# Designing a nanobody against a HigB family toxin

The target, a type II toxin-antitoxin HigB family toxin from Pseudomonadota: MTHIISYGSISAFIKKHPGSKTSLNTWYQLTSKNNFPNYNALKEIFPSADVVKNDKGVSLTVFNIHGNKYRLIAAIHYNRNKLYIREILTHDEYDKGKWKSN

The starting nanobody: QVQLQESGGGLVQAGGSLRLSCAVSGSTVSRLIMDWYRQAPGKQRELVASLNTRGRTNYADSVKGRFTITRDNAKNTVYLQMNSLKPEDTAVYYCHAMKIRSLDGLDADFYWGQGTQVTVSS

Numbering is sequential along each chain, not an antibody scheme. All structures and binding effects here are model predictions, and experiments might show otherwise.

The site centred on the target helix running from T22 to K33. Binder CDR3 lay along it and reached target W27 and F46. Binder D35, Y37, L47 and N58 gathered around target K33, with D35 forming a salt bridge. Each variant was built on the best design so far, called the template.

## CDR3 and the edge of CDR2

The first variant combined Y to F at position 59, L to E at 106 and D to E at 107. Y59 had grazed target M1, L106 had packed against target S23, T26, W27 and F46, and D107 had brushed target T22 and T26. Predicted affinity decreased sharply. E106 turned toward target H66 and G67, probably because a carboxylate suits the aromatic patch poorly, though the changes were not separated.

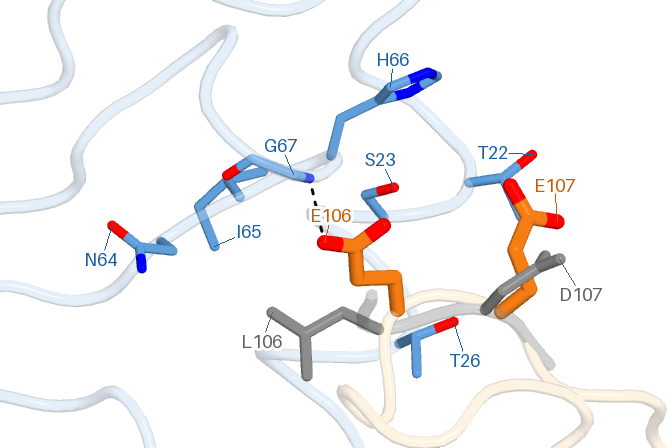
L to E at 106 and D to E at 107 near target S23, T26 and H66, with old side chains gray, new ones orange and target residues blue. The close-ups each come from a single predicted structure, whose polar contacts are dashed; the discussion ignores those that don't recur across predictions.

Next came I to F at position 100, which rested on target L30. The variant ranked lower. F100 still met L30, but binder L106 lost its packing on target S23, suggesting that the ring disturbed the loop's fit.

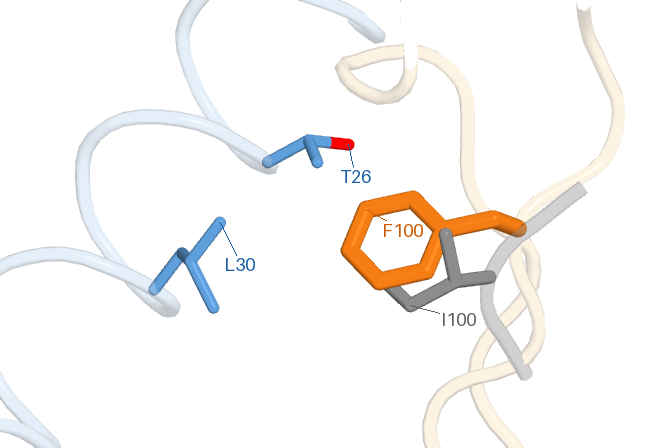
I to F at 100, beside target T26 and L30.

Y to F at position 59 was then tested alone, at the fringe contact with target M1. The ranking was essentially unchanged. F59 grazed M1 too, so the hydroxyl seemed dispensable, and the first variant's loss more likely arose in CDR3.

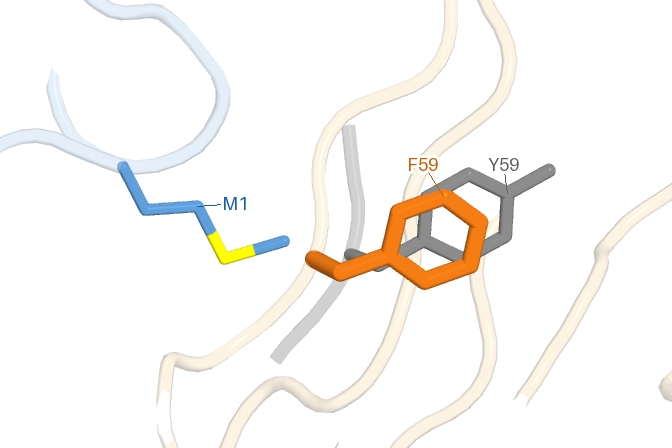
Y to F at 59, beside target M1.

Another variant made M to F at position 98, L to H at 106 and D to T at 107. M98 had lain across target T26, Q29 and L30, L106 against the aromatic patch, and D107 at the margin. It scored far below the template. No reliable binding geometry emerged, leaving the cause unresolved.

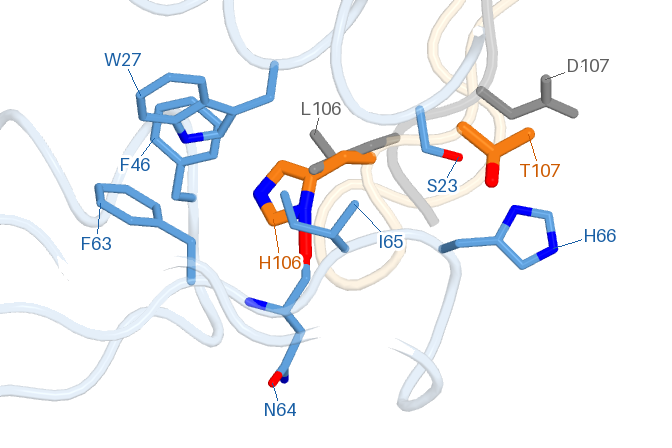
L to H at 106 and D to T at 107, with target W27, F46 and H66.

A to Y at position 108 replaced a methyl group that sat against target T26. This was predicted to destabilize the complex severely. The nanobody could not be placed with confidence; plausibly, there was no room for a ring so close to the helix.

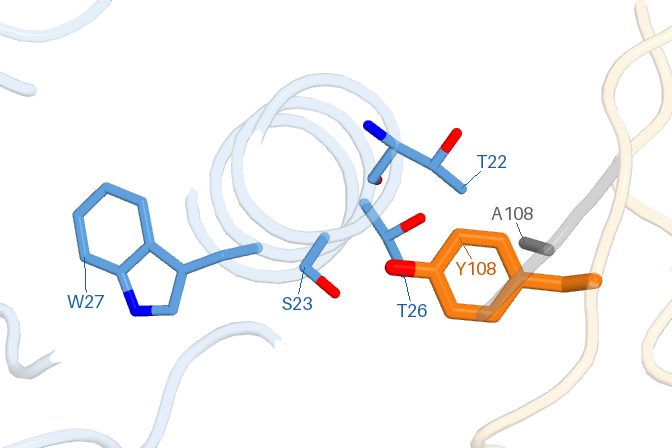
A to Y at 108, laid onto the template's pose, near target T22, S23, T26 and W27.

## The CDR3 backbone beside target S23

R to M at position 56, G to H at 105 and D to S at 107 came together. R56 had no consistent partner, G105 had hydrogen-bonded through its backbone to target S23, and D107 was peripheral. Predicted affinity decreased. M56 reached target N35 and H105 met target G67, while binder Y37 lost its hydrogen bond to target Q29. The added contacts apparently did not offset what the changes cost.

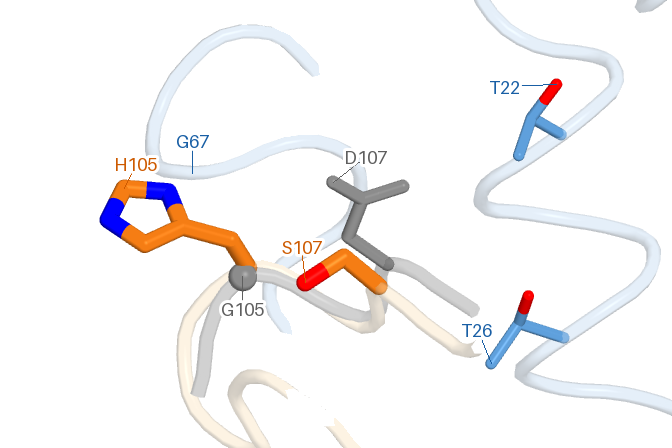
G to H at 105 and D to S at 107, with target T22, T26 and G67.

The following variant carried Y to M at position 59, G to N at 105 and F to L at 110. The old residues had, respectively, grazed target M1, bonded to S23 and packed on Q29. It scored about level with the template. N105 kept the S23 bond, L110 hardly reached Q29, and binder D104 gained a backbone hydrogen bond to target G67. Gains and losses may have cancelled.

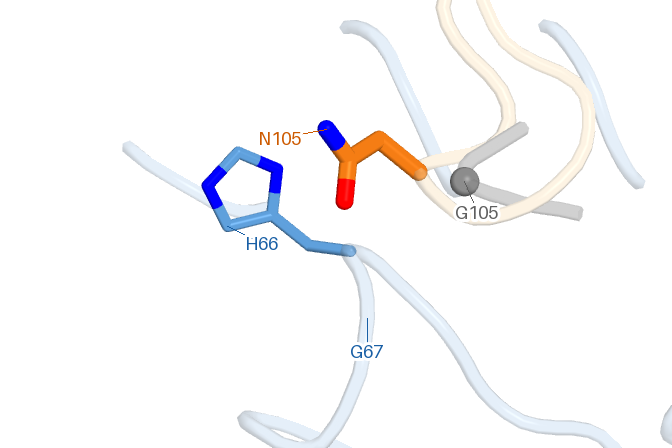
G to N at 105, near target H66 and G67.

G to L at position 105 altered only the residue whose backbone bonded to target S23. It ranked higher and became the template. That bond persisted, and binder D104 again paired with target G67. Leucine made no clear packing contact, so it may have helped by restricting a flexible loop, although the contacts alone did not explain the gain.

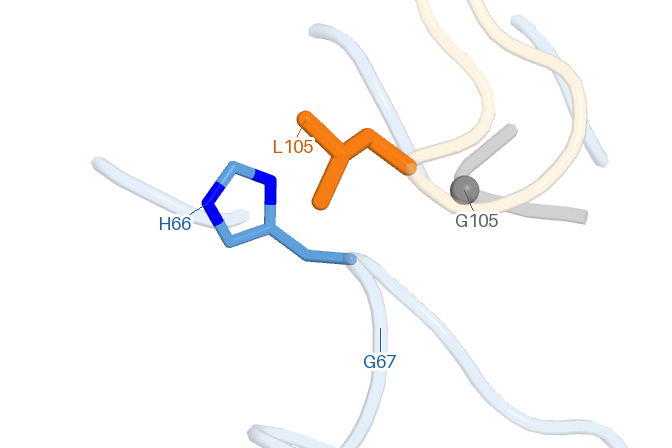
G to L at 105, near target H66 and G67.

## The helix face around target Q29 and K33

Next were S to T at position 50, M to I at 98 and L to I at 103. S50 had skimmed target K33, M98 had covered target T26, Q29 and L30, and L103 had leaned on target P47. Predicted affinity increased, and all three changes entered the template. T50 packed against K33, I98 kept only Q29, and I103 lightly touched target L30 and I45. These β-branched residues may have stiffened the binder, but none could be credited individually.

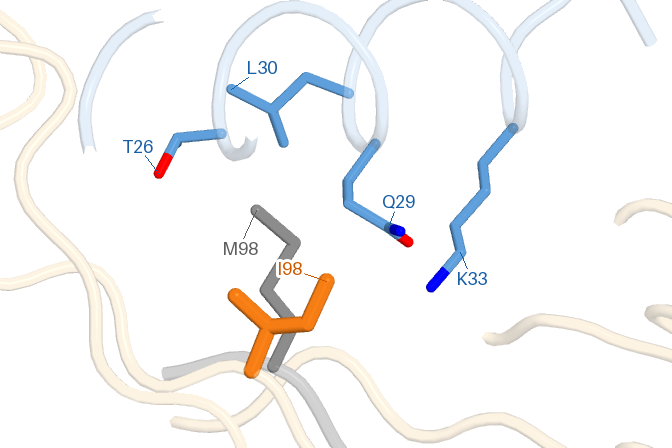
M to I at 98, facing target T26, Q29, L30 and K33.

I to M at position 98 and I to L at 103 were then joined by L to Y at 105. I98 had packed on target Q29, I103 had skimmed L30 and I45, and L105 had bonded to S23. The variant scored below the template. M98 regained its broader contacts and Y105 reached target H66, but binder Y37 lost its bond to target K33 and binder F110 left target T26. Those losses may have outweighed the gains.

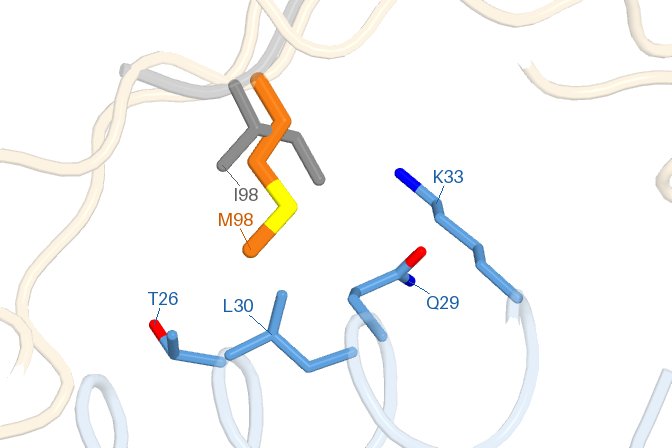
I to M at 98, facing target T26, Q29, L30 and K33.

## The patch at target W27 and its surroundings

L to H at position 106 replaced a leucine that now packed among target S23, T26, W27, F46 and I65. Predicted affinity fell steeply. H106 hydrogen-bonded to the backbone of target N64 and H66 but no longer packed on either aromatic residue. Polar bonds were apparently a poor substitute for buried nonpolar surface.

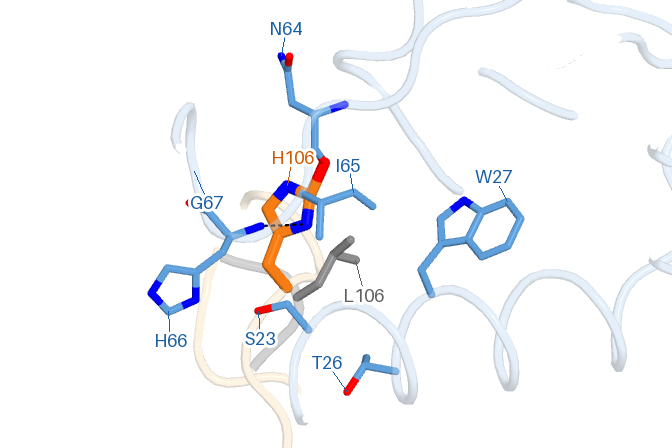
L to H at 106, among target W27, N64, I65 and H66.

L to K at position 106 put a positive charge in the same nonpolar cluster. This variant ranked far lower. K106 packed only on target H66 and neighbouring contacts rearranged, probably because burying its charge would be costly.

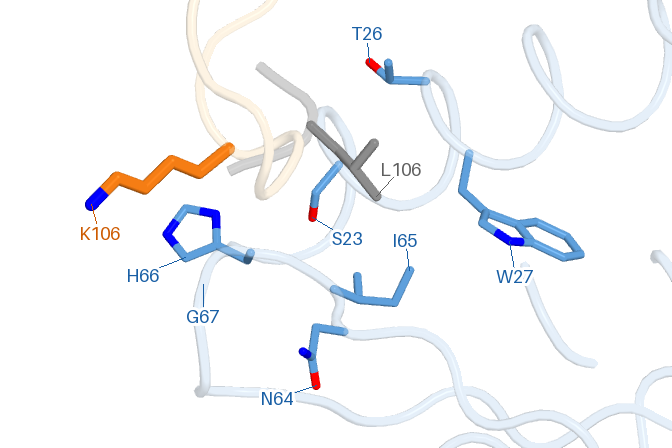
L to K at 106, among target W27, I65 and H66.

Another combination was T to S at position 50, I to L at 103 and L to Y at 105, where the template touched target K33, L30 with I45, and S23, respectively. It was predicted to destabilize the complex. S50 still packed on K33, and Y105 added contacts with target H66 and G67. Both variants pairing L103 with Y105 had lost ground, casting suspicion on that pair, though the contacts offered no clear reason.

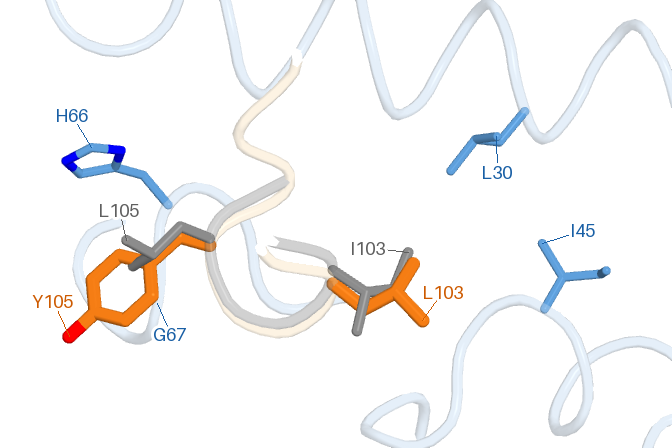
L to Y at 105 and I to L at 103, with target L30, I45, H66 and G67.

## Polar contacts at the two ends of the site

N to H at position 58 accompanied I to Y at 103 and D to G at 104. N58 had packed on target M1 and hydrogen-bonded to target N35 and the K33 backbone; I103 was marginal, and D104 paired with target G67. The variant scored far below the template. H58 packed nearby but made neither hydrogen bond, while G104 kept the G67 pairing. The missing bonds or a looser loop could have been responsible.

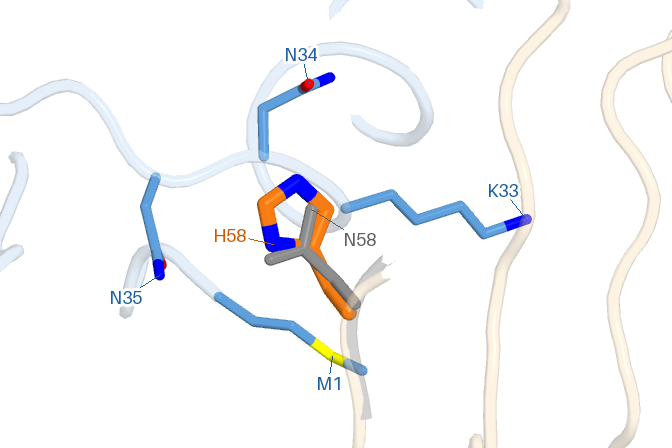
N to H at 58, beside target M1, K33, N34 and N35.

D to A at position 104 removed the carboxylate from the residue backbone-bonded to target G67. Predicted affinity held roughly steady. A104 merely brushed G67, suggesting that neither the charge nor that bond contributed much.

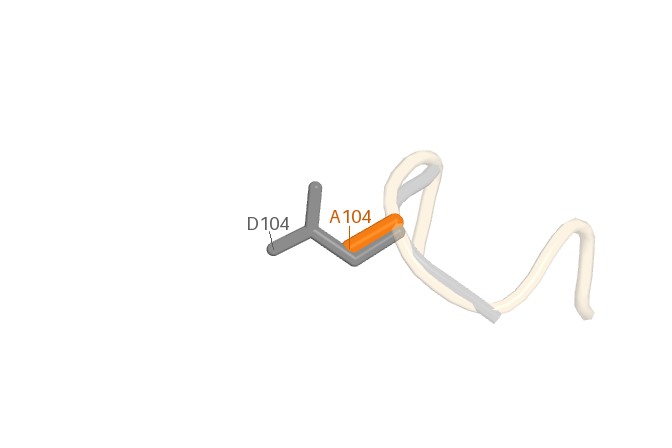
D to A at 104, with no target residue close enough to be drawn.

## The CDR3 tip against target W27 and F46

L to I at position 106 swapped isomers in the cluster of target S23, T26, W27, F46 and I65. Predicted affinity decreased greatly. I106 still packed on T26, W27 and F46 but not on S23 or I65, and its backbone bond moved from T26 to S23. Shape therefore seemed to matter as well as hydrophobicity.

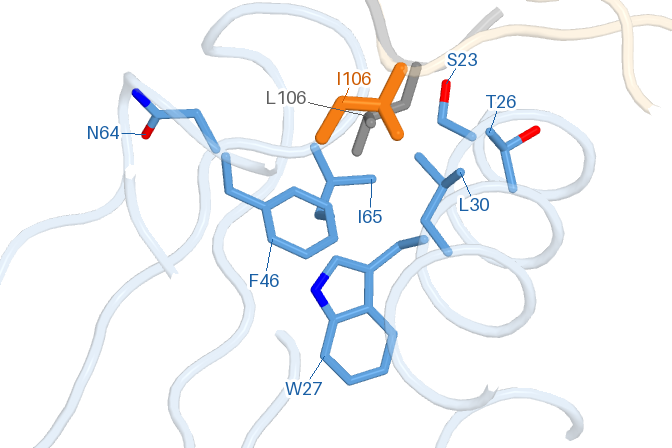
L to I at 106, among target T26, W27, F46 and I65.

L to E at position 106 was next made by itself, at the same cluster. It ranked far lower. No trustworthy pose was found, consistent with a nonpolar patch disfavoring either charge.

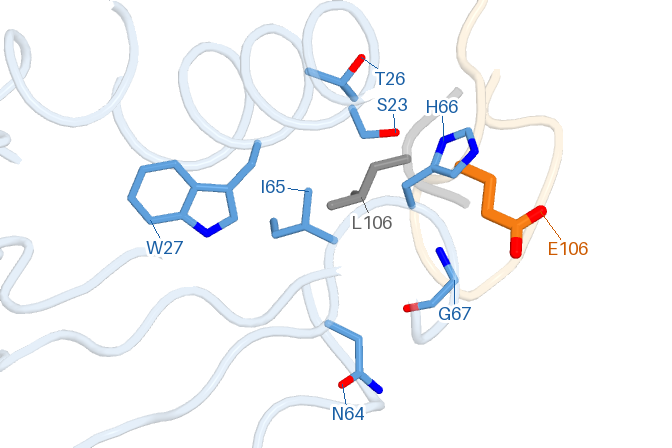
L to E at 106, with target S23, W27, I65 and H66.

L to I at position 105, L to V at 106 and F to T at 110 changed residues that had bonded to target S23, filled the patch, and packed on target T26 and Q29. The variant scored far below the template, and its placement was uncertain. Valine's shorter reach was a plausible cause, but was not isolated.

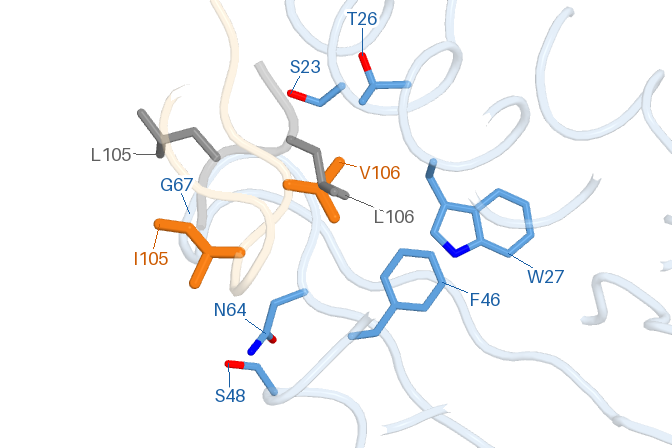
L to V at 106 and L to I at 105, with target S23, W27 and F46.

## What this target wants

The best design carried T50, I98, I103 and L105, and ranked far above the start with a confidently predicted interface: QVQLQESGGGLVQAGGSLRLSCAVSGSTVSRLIMDWYRQAPGKQRELVATLNTRGRTNYADSVKGRFTITRDNAKNTVYLQMNSLKPEDTAVYYCHAIKIRSIDLLDADFYWGQGTQVTVSS

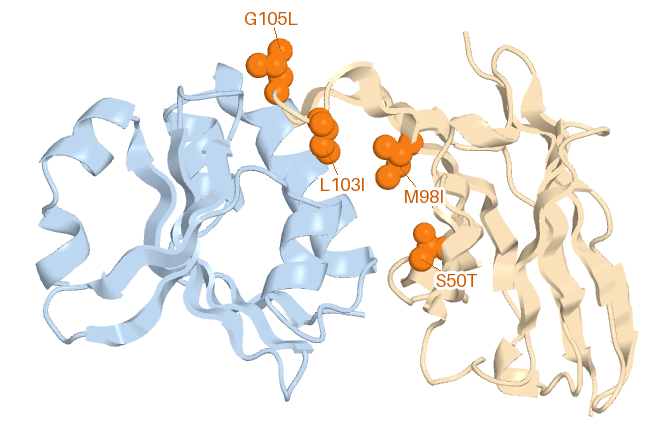
The final complex, with the target pale blue, the binder pale orange and side chains differing from the start as orange spheres.

Above all, the predictions favor leucine at binder position 106, against target W27, F46 and I65. Charged and polar replacements fared badly, as did isoleucine. Along the helix, they favor a small residue at 108 and isoleucine over phenylalanine at 100. Leucine at 105 was preferred to glycine, while T50, I98 and I103 were supported only as a group.

Around target K33, the modelled interface relied on binder D35, Y37, L47 and N58, of which only N58 was varied, and never alone. Binder F110 covered target T26 and Q29, while positions 59 and 104 tolerated substitution. The predictions argue against adding rings in CDR3 or trading nonpolar fit at 106 for hydrogen bonds.